# Fitting a helical minibinder to archaeal Alba

This site on Alba, a DNA/RNA-binding protein from Archaea, poses a problem of mixed chemistry. Methionine, valine and phenylalanine side chains lie among asparagines, threonines and a glutamate on a mostly helical surface. A binder has to cover the greasy parts without leaving polar groups cut off from both water and hydrogen-bond partners. All structures and binding effects described here are computed, and none has been measured.

Target sequence: MSKTLPETEIDDGFEDEEPAPNIVRIGKKPTMNYVVACVTLFNTGVPDVMVRARGQSINKAVETVEMLRRAFFKNVQIHLVNIGTEEVQREDGSIASLSTIEITLGN

Starting binder, 79 residues: PSLRQQIRNAKKTAMLIRQFVIRSARRIRELRAKRAAGEITEEEQEELEKLEEYYDQARDFLKEAVAKVQALIAKLKAQ

Predicted structure:
């Protein structure tokens, strides 16, 4: 069915590069999806996970981190909370400014 | 990570979700009993509402977590 545009693909000019640290991007799925994503990443042994959200997903990012800390990994630390703004292009070409949050978790 | 390590990690994830489901079901029953007896506090009512929502989601995700474990085991057997 759908086509994906290659703009999210890694440029093969220098193919050796490692991806960024483990990031969980909050979207439209239920909160537990993202909680389990964090649990899964920590269970693989990574030291840090970054939870990132923008716009109306910011509330869900906070819910995800709180659920993770209260119910799954009580000793997880919040290392950094970074807030900001991101401009995104809508399908009609117009630009929206969305608030952002990035929460870095250490286990 | 080896396929055997992936299975161990996936099983740990599934077990953690299962533990949450079991604990949540127990607490929900306790809170519903308090509500029926007229003894639930405002804070406990808020807890109950959030917990019911997360419990429903966690049950769905437990099914997916178990399916992932089973798929990885099948992959190991195919080697």
């Amino acid at each position: 069915m759908s086509k994906t545009l290659p703009e999210t693909e890694i440029d093969d000019g220098f193919e050796d590069e490692e991806p960024a640290p483990n990031i969980v991007r909050i979207g439209k799925k239920p909160t537990m999806n993202y909680v389990v994503a964090c649990v899964t990443l920590f269970n693989t042994g990574v030291p840090d996970v970054m939870v990132r959200a923008r716009g109306q997903s910011i509330n869900k990012a906070v819910e995800t981190v709180e659920m993770l800390r209260r119910a799954f990994f009580k000793n997880v630390q919040i290392h950094l909370v970074n807030i900001g703004t991101e401009e995104v292009q809508r399908e009609d070409g117009s630009i929206a400014s969305l608030s952002t949050i990035e929460i870095t978790l250490g286990n | 990570p080896s396929l055997r390590q992936q299975i161990r990690n996936a099983k740990k994830t599934a077990m953690l979700i299962r533990q949450f489901v079991i604990r949540s079901a127990r607490r929900i029953r306790e809170l519903r009993a308090k509500r029926a007896a007229g003894e639930i506090t405002e804070e406990e009512q808020e807890e109950l509402e959030k917990l019911e929502e997360y419990y429903d989601q966690a049950r769905d995700f437990l099914k997916e977590a178990v399916a992932k474990v089973q798929a990885l085991i099948a992959k190991l057997k195919a080697q």

The binder meets Alba with two helices. On helix 1, K12 and T13 contact Alba's N43, while L16, I17 and F20 cover hydrophobic residues and R23 hydrogen-bonds to the backbone of Alba's A71. On helix 2, Y54, Q57, A58 and F61 sit around Alba's M32. Each variant is built on the incumbent, meaning the best design so far, and compared with it. Changes always refer to binder residues.

## Helix 1 and the N-terminus

The first variant, K12->R, ranks about level with the starting design. The lysine rests against Alba's N43, and arginine keeps that contact while adding a hydrogen bond to the backbone of the same residue. A surface hydrogen bond competes with water, which may be why this one brings no clear gain. Lysine stays.

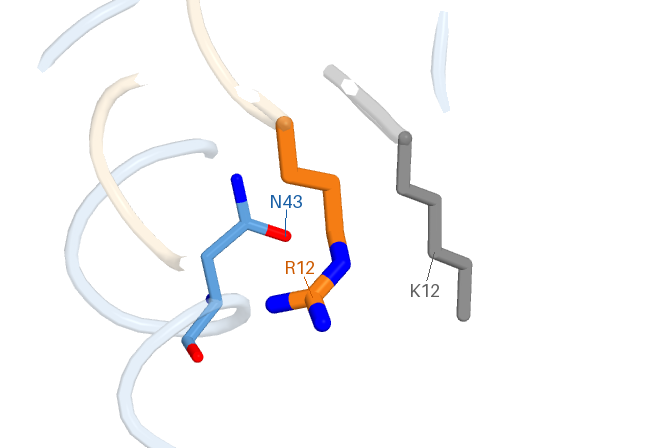
K12->R beside Alba's N43, with the old side chain gray, the new one orange and target residues blue. These views use one predicted model apiece and draw its polar contacts as dashes; the discussion ignores those that don't recur across predictions.

With F20->V, predicted affinity falls sharply. The phenylalanine lies against a hydrophobic patch formed by Alba's M67, A71 and F72, whereas the valine variant cannot be placed on the target with confidence. A short, branched side chain probably cannot span that patch, and valine is also less comfortable in a helix. The change is dropped.

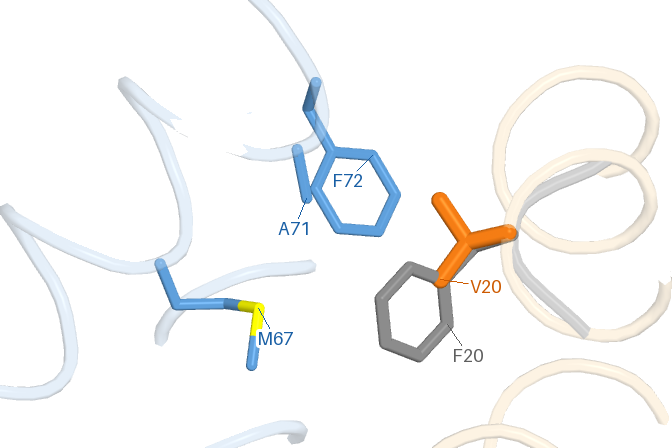
F20->V, laid onto the earlier design's pose, with Alba's M67, A71 and F72.

Pairing K12->R with Q70->R on helix 2 leaves the ranking essentially unchanged. This time R12 touches Alba's N43 without the backbone hydrogen bond, which suggests that the bond is not a dependable feature. Position 70 makes no lasting contact with Alba as either glutamine or arginine, and neither change is kept.

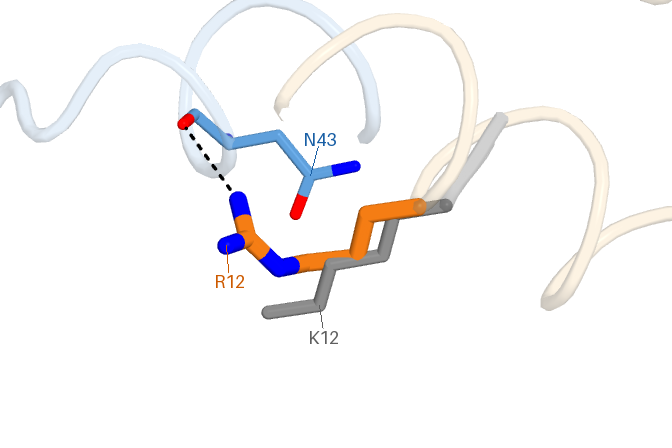
K12->R in the paired variant, with Alba's N43.

F20->L is predicted to diminish binding greatly. Leucine is hydrophobic and favors helices, yet no reliable bound arrangement emerges when it replaces the ring facing Alba's M67, A71 and F72. Poor helix formation is therefore unlikely to be the common explanation at this position. The reach and broad face of phenylalanine seem more relevant, and F20 remains.

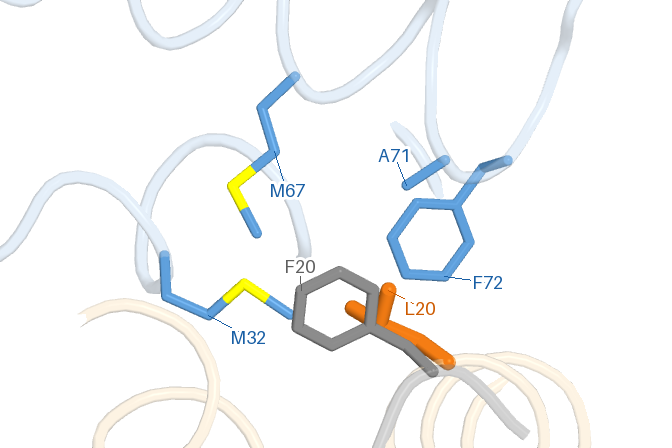
F20->L with Alba's M32, M67, A71 and F72.

The F20->A variant ranks far lower than the incumbent. Alanine still touches Alba's A71 and F72 but no longer reaches M67, and the binder's Q57 loses its contact with Alba's P30. All three smaller replacements fare badly, suggesting that the ring fills this patch and may help seat helix 2 as well. The starting design stands.

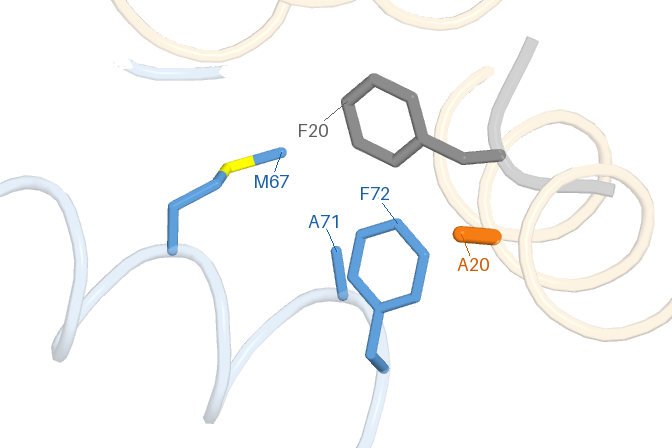
F20->A with Alba's M67, A71 and F72.

P1->M and L16->Q arrive together, and predicted affinity rises substantially. In the N-terminal loop, proline has no persistent partner, while methionine reaches Alba's T44. On helix 1, leucine's packing against Alba's F72 and F73 gives way to a hydrogen bond from glutamine to Alba's N43. An amide may suit this border between polar and nonpolar surface, and methionine may add useful packing, but their contributions cannot be separated. Both are carried into the new incumbent.

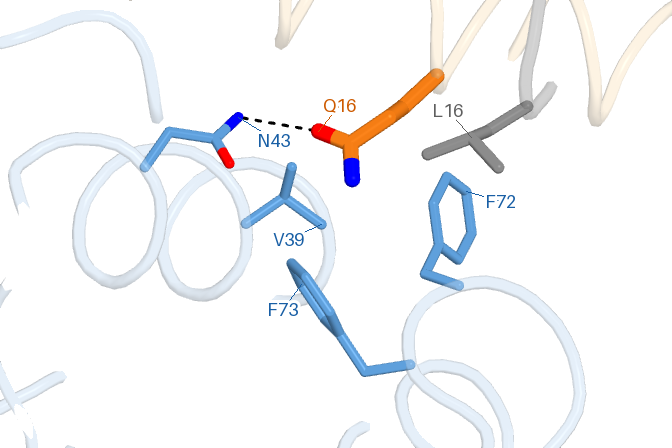
L16->Q with Alba's V39, N43, F72 and F73.

T13->M is expected to reduce affinity. Threonine hydrogen-bonds to Alba's N43, and methionine trades that bond for packing against Alba's V36, V39 and T40. Meanwhile, the binder's I17 loses its contact with V36. The longer side chain appears to displace a neighbor as well as abandon a polar partner, so new hydrophobic contact need not mean a net gain. T13 is retained.

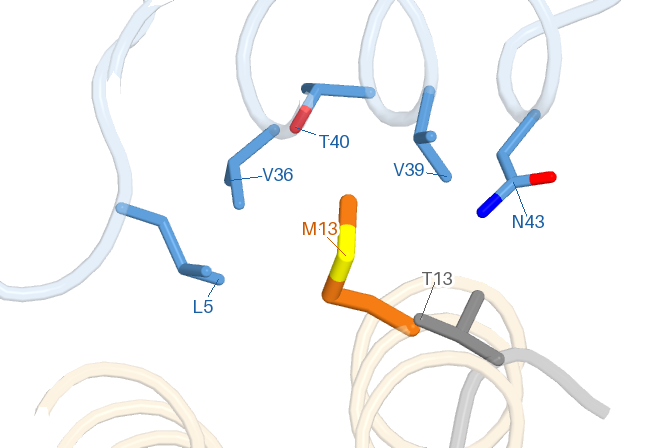
T13->M with Alba's L5, V36, V39, T40 and N43.

## The face of helix 2

F61->L is predicted to boost binding. In the incumbent, phenylalanine lies against Alba's M32, N33 and V36, and leucine touches the same residues, so the contacts alone do not explain the gain. The smaller side chain may simply fit this surface more easily. The same swap is very costly at position 20, which shows how much a substitution depends on its surroundings. L61 joins the incumbent.

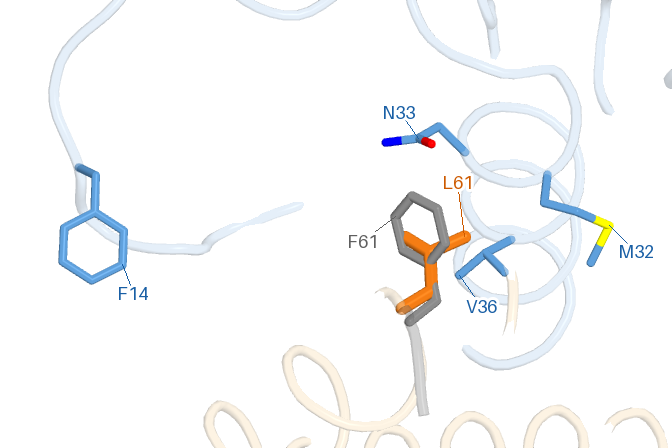
F61->L with Alba's F14, M32, N33 and V36.

Predicted affinity holds roughly steady with K50->L. The incumbent's lysine forms a salt bridge with Alba's E63, while leucine finds no stable contact on the target. Exposed ion pairs often return little more than they cost in lost hydration, which could explain why this one is dispensable. The incumbent keeps K50.

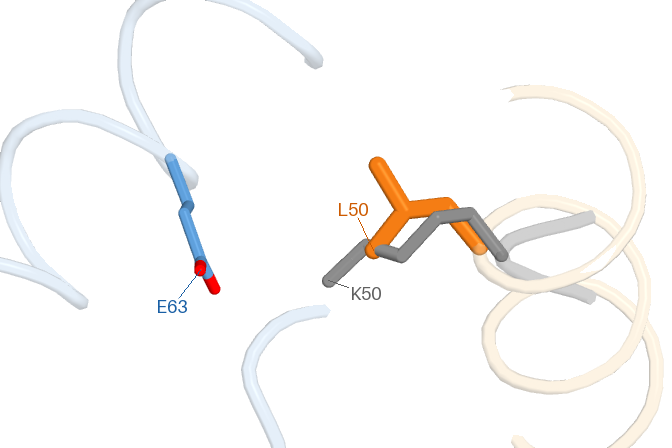
K50->L with Alba's E63.

Y54->F makes no appreciable difference to the ranking. Tyrosine sits against Alba's T31, M32 and M67, and phenylalanine preserves those contacts while also touching E63. The hydroxyl apparently contributes little, and the change is not adopted.

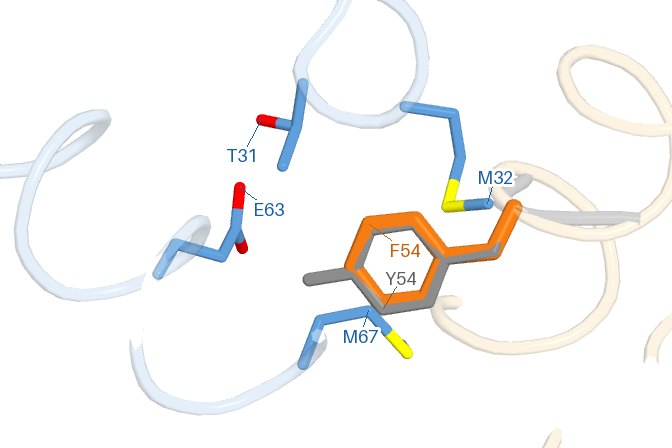
Y54->F with Alba's T31, M32, E63 and M67.

## Positions along both helices

The K68->R variant ranks alongside the incumbent. Neither side chain at this helix 2 position engages Alba consistently, and the positive charge is conserved, so little is altered from the target's point of view. K68 stays.

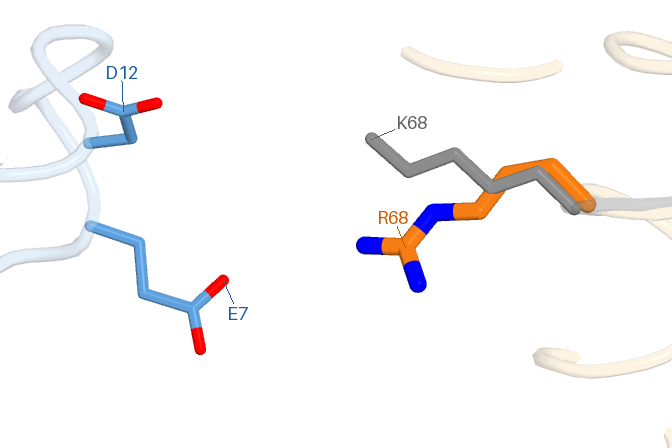
K68->R with Alba's E7 and D12.

Back on helix 1, K12->S leaves predicted binding about where it is. Lysine leans on Alba's N43, which the short serine only grazes. Taken with the arginine variants, this suggests that neither length nor charge matters much at position 12. Serine is not carried forward.

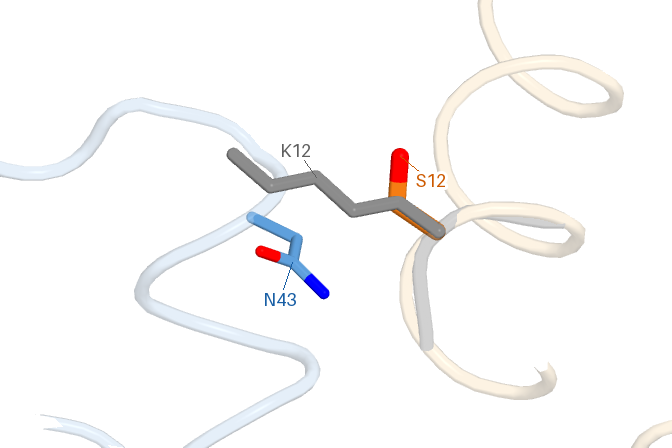
K12->S with Alba's N43.

For Y54->A, expected affinity is much the same as the incumbent's. Alanine keeps the contact with Alba's M32 but gives up T31 and M67, and the salt bridge from the binder's K50 to Alba's E63 disappears too. The contacts do not reveal why so much can be lost so cheaply. Y54 stays, although its ring seems far less important than that of F20.

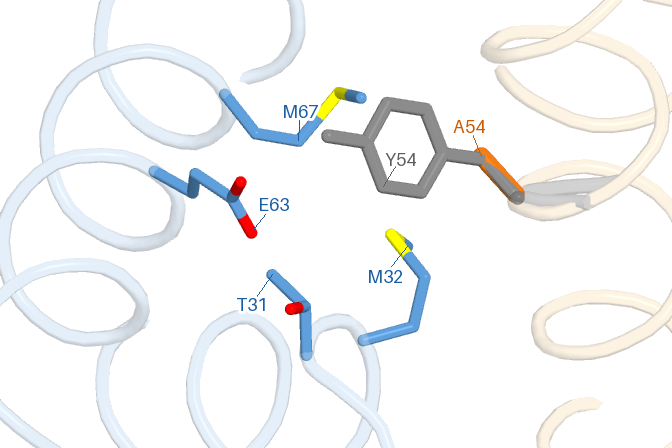
Y54->A with Alba's T31, M32, E63 and M67.

A74->E, near the end of helix 2, neither raises nor lowers the ranking noticeably. Alanine and glutamate both lack a regular partner on Alba, so the added charge probably just faces water. The incumbent is unchanged.

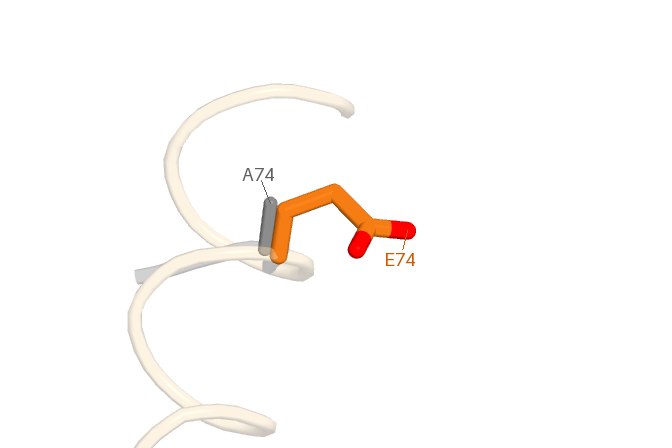
A74->E, with no target residue close enough to be drawn.

## The N-terminus and the middle of helix 1

When M1->V is combined with Q16->I, predicted affinity falls. Methionine's contact with Alba's T44 is replaced by a valine contact with Alba's T4. In the incumbent, Q16 both hydrogen-bonds to Alba's N43 and touches F72, whereas isoleucine packs against Alba's V39, F72 and F73 and cannot make that bond. This fits the earlier paired result, but again neither position can be singled out. M1 and Q16 remain.

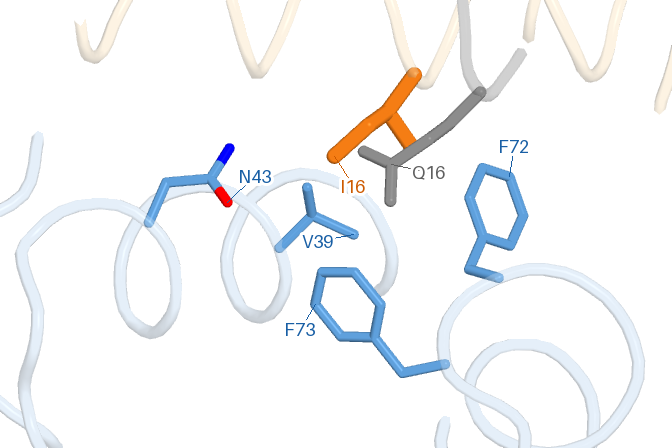
Q16->I with Alba's V39, N43, F72 and F73.

I17->G ranks lower than the incumbent. Isoleucine covers Alba's V36, while glycine loses that contact and only brushes Alba's F72. Both the missing hydrophobic packing and glycine's tendency to loosen a helix could contribute. I17 is kept.

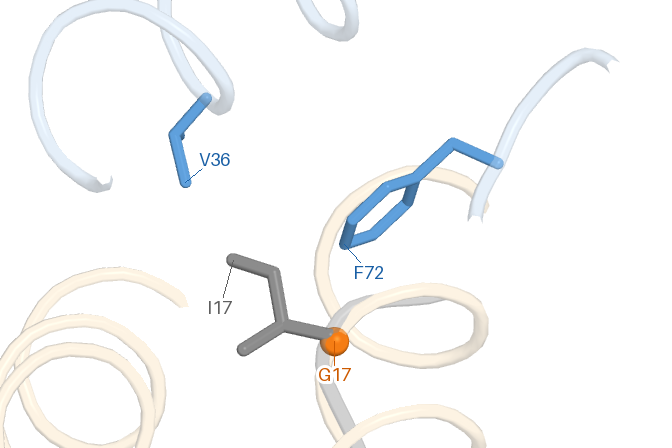
I17->G with Alba's V36 and F72.

## The whole interface

The best design overall carries P1->M, L16->Q and F61->L. It ranks far higher than the starting design, and its interface is predicted with confidence.

Final sequence: MSLRQQIRNAKKTAMQIRQFVIRSARRIRELRAKRAAGEITEEEQEELEKLEEYYDQARDLLKEAVAKVQALIAKLKAQ

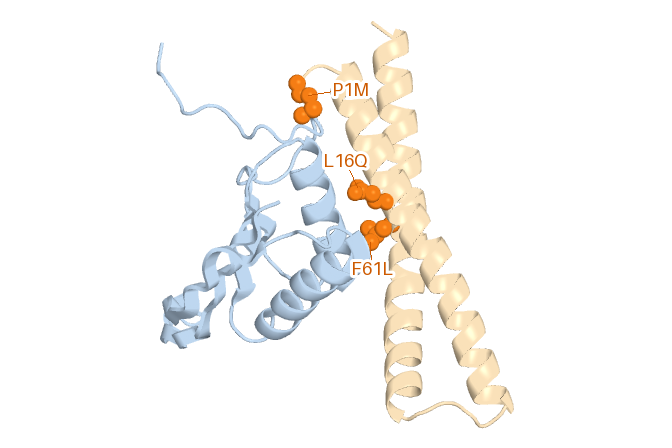
The final complex, with Alba pale blue, the binder pale orange and the side chains that differ from the start as orange spheres.

The predictions favor a large aromatic side chain at binder position 20, where phenylalanine covers Alba's M32, M67, A71 and F72. They also favor aliphatic packing on Alba's V36, supplied by isoleucine at 17 and by leucine rather than phenylalanine at 61. Alba's N43 appears best served by hydrogen-bonding partners, here the binder's T13 and Q16, although the support for Q16 always comes jointly with M1. The binder's R23 and Q57 hydrogen-bond to Alba's backbone, but no variant tests their importance.

Binder positions 12, 50 and 54 tolerate the replacements tried despite touching the target, and charged replacements at 68, 70 and 74 bring no predicted gain. The changes to avoid, on these predictions, are shrinking F20, stripping the side chain from I17, putting a long hydrophobic residue in place of T13, and trading the M1 and Q16 pair for branched hydrophobic residues. The modelled site rewards well-fitted nonpolar side chains over its greasy patches, with polar partners kept at its asparagine edge.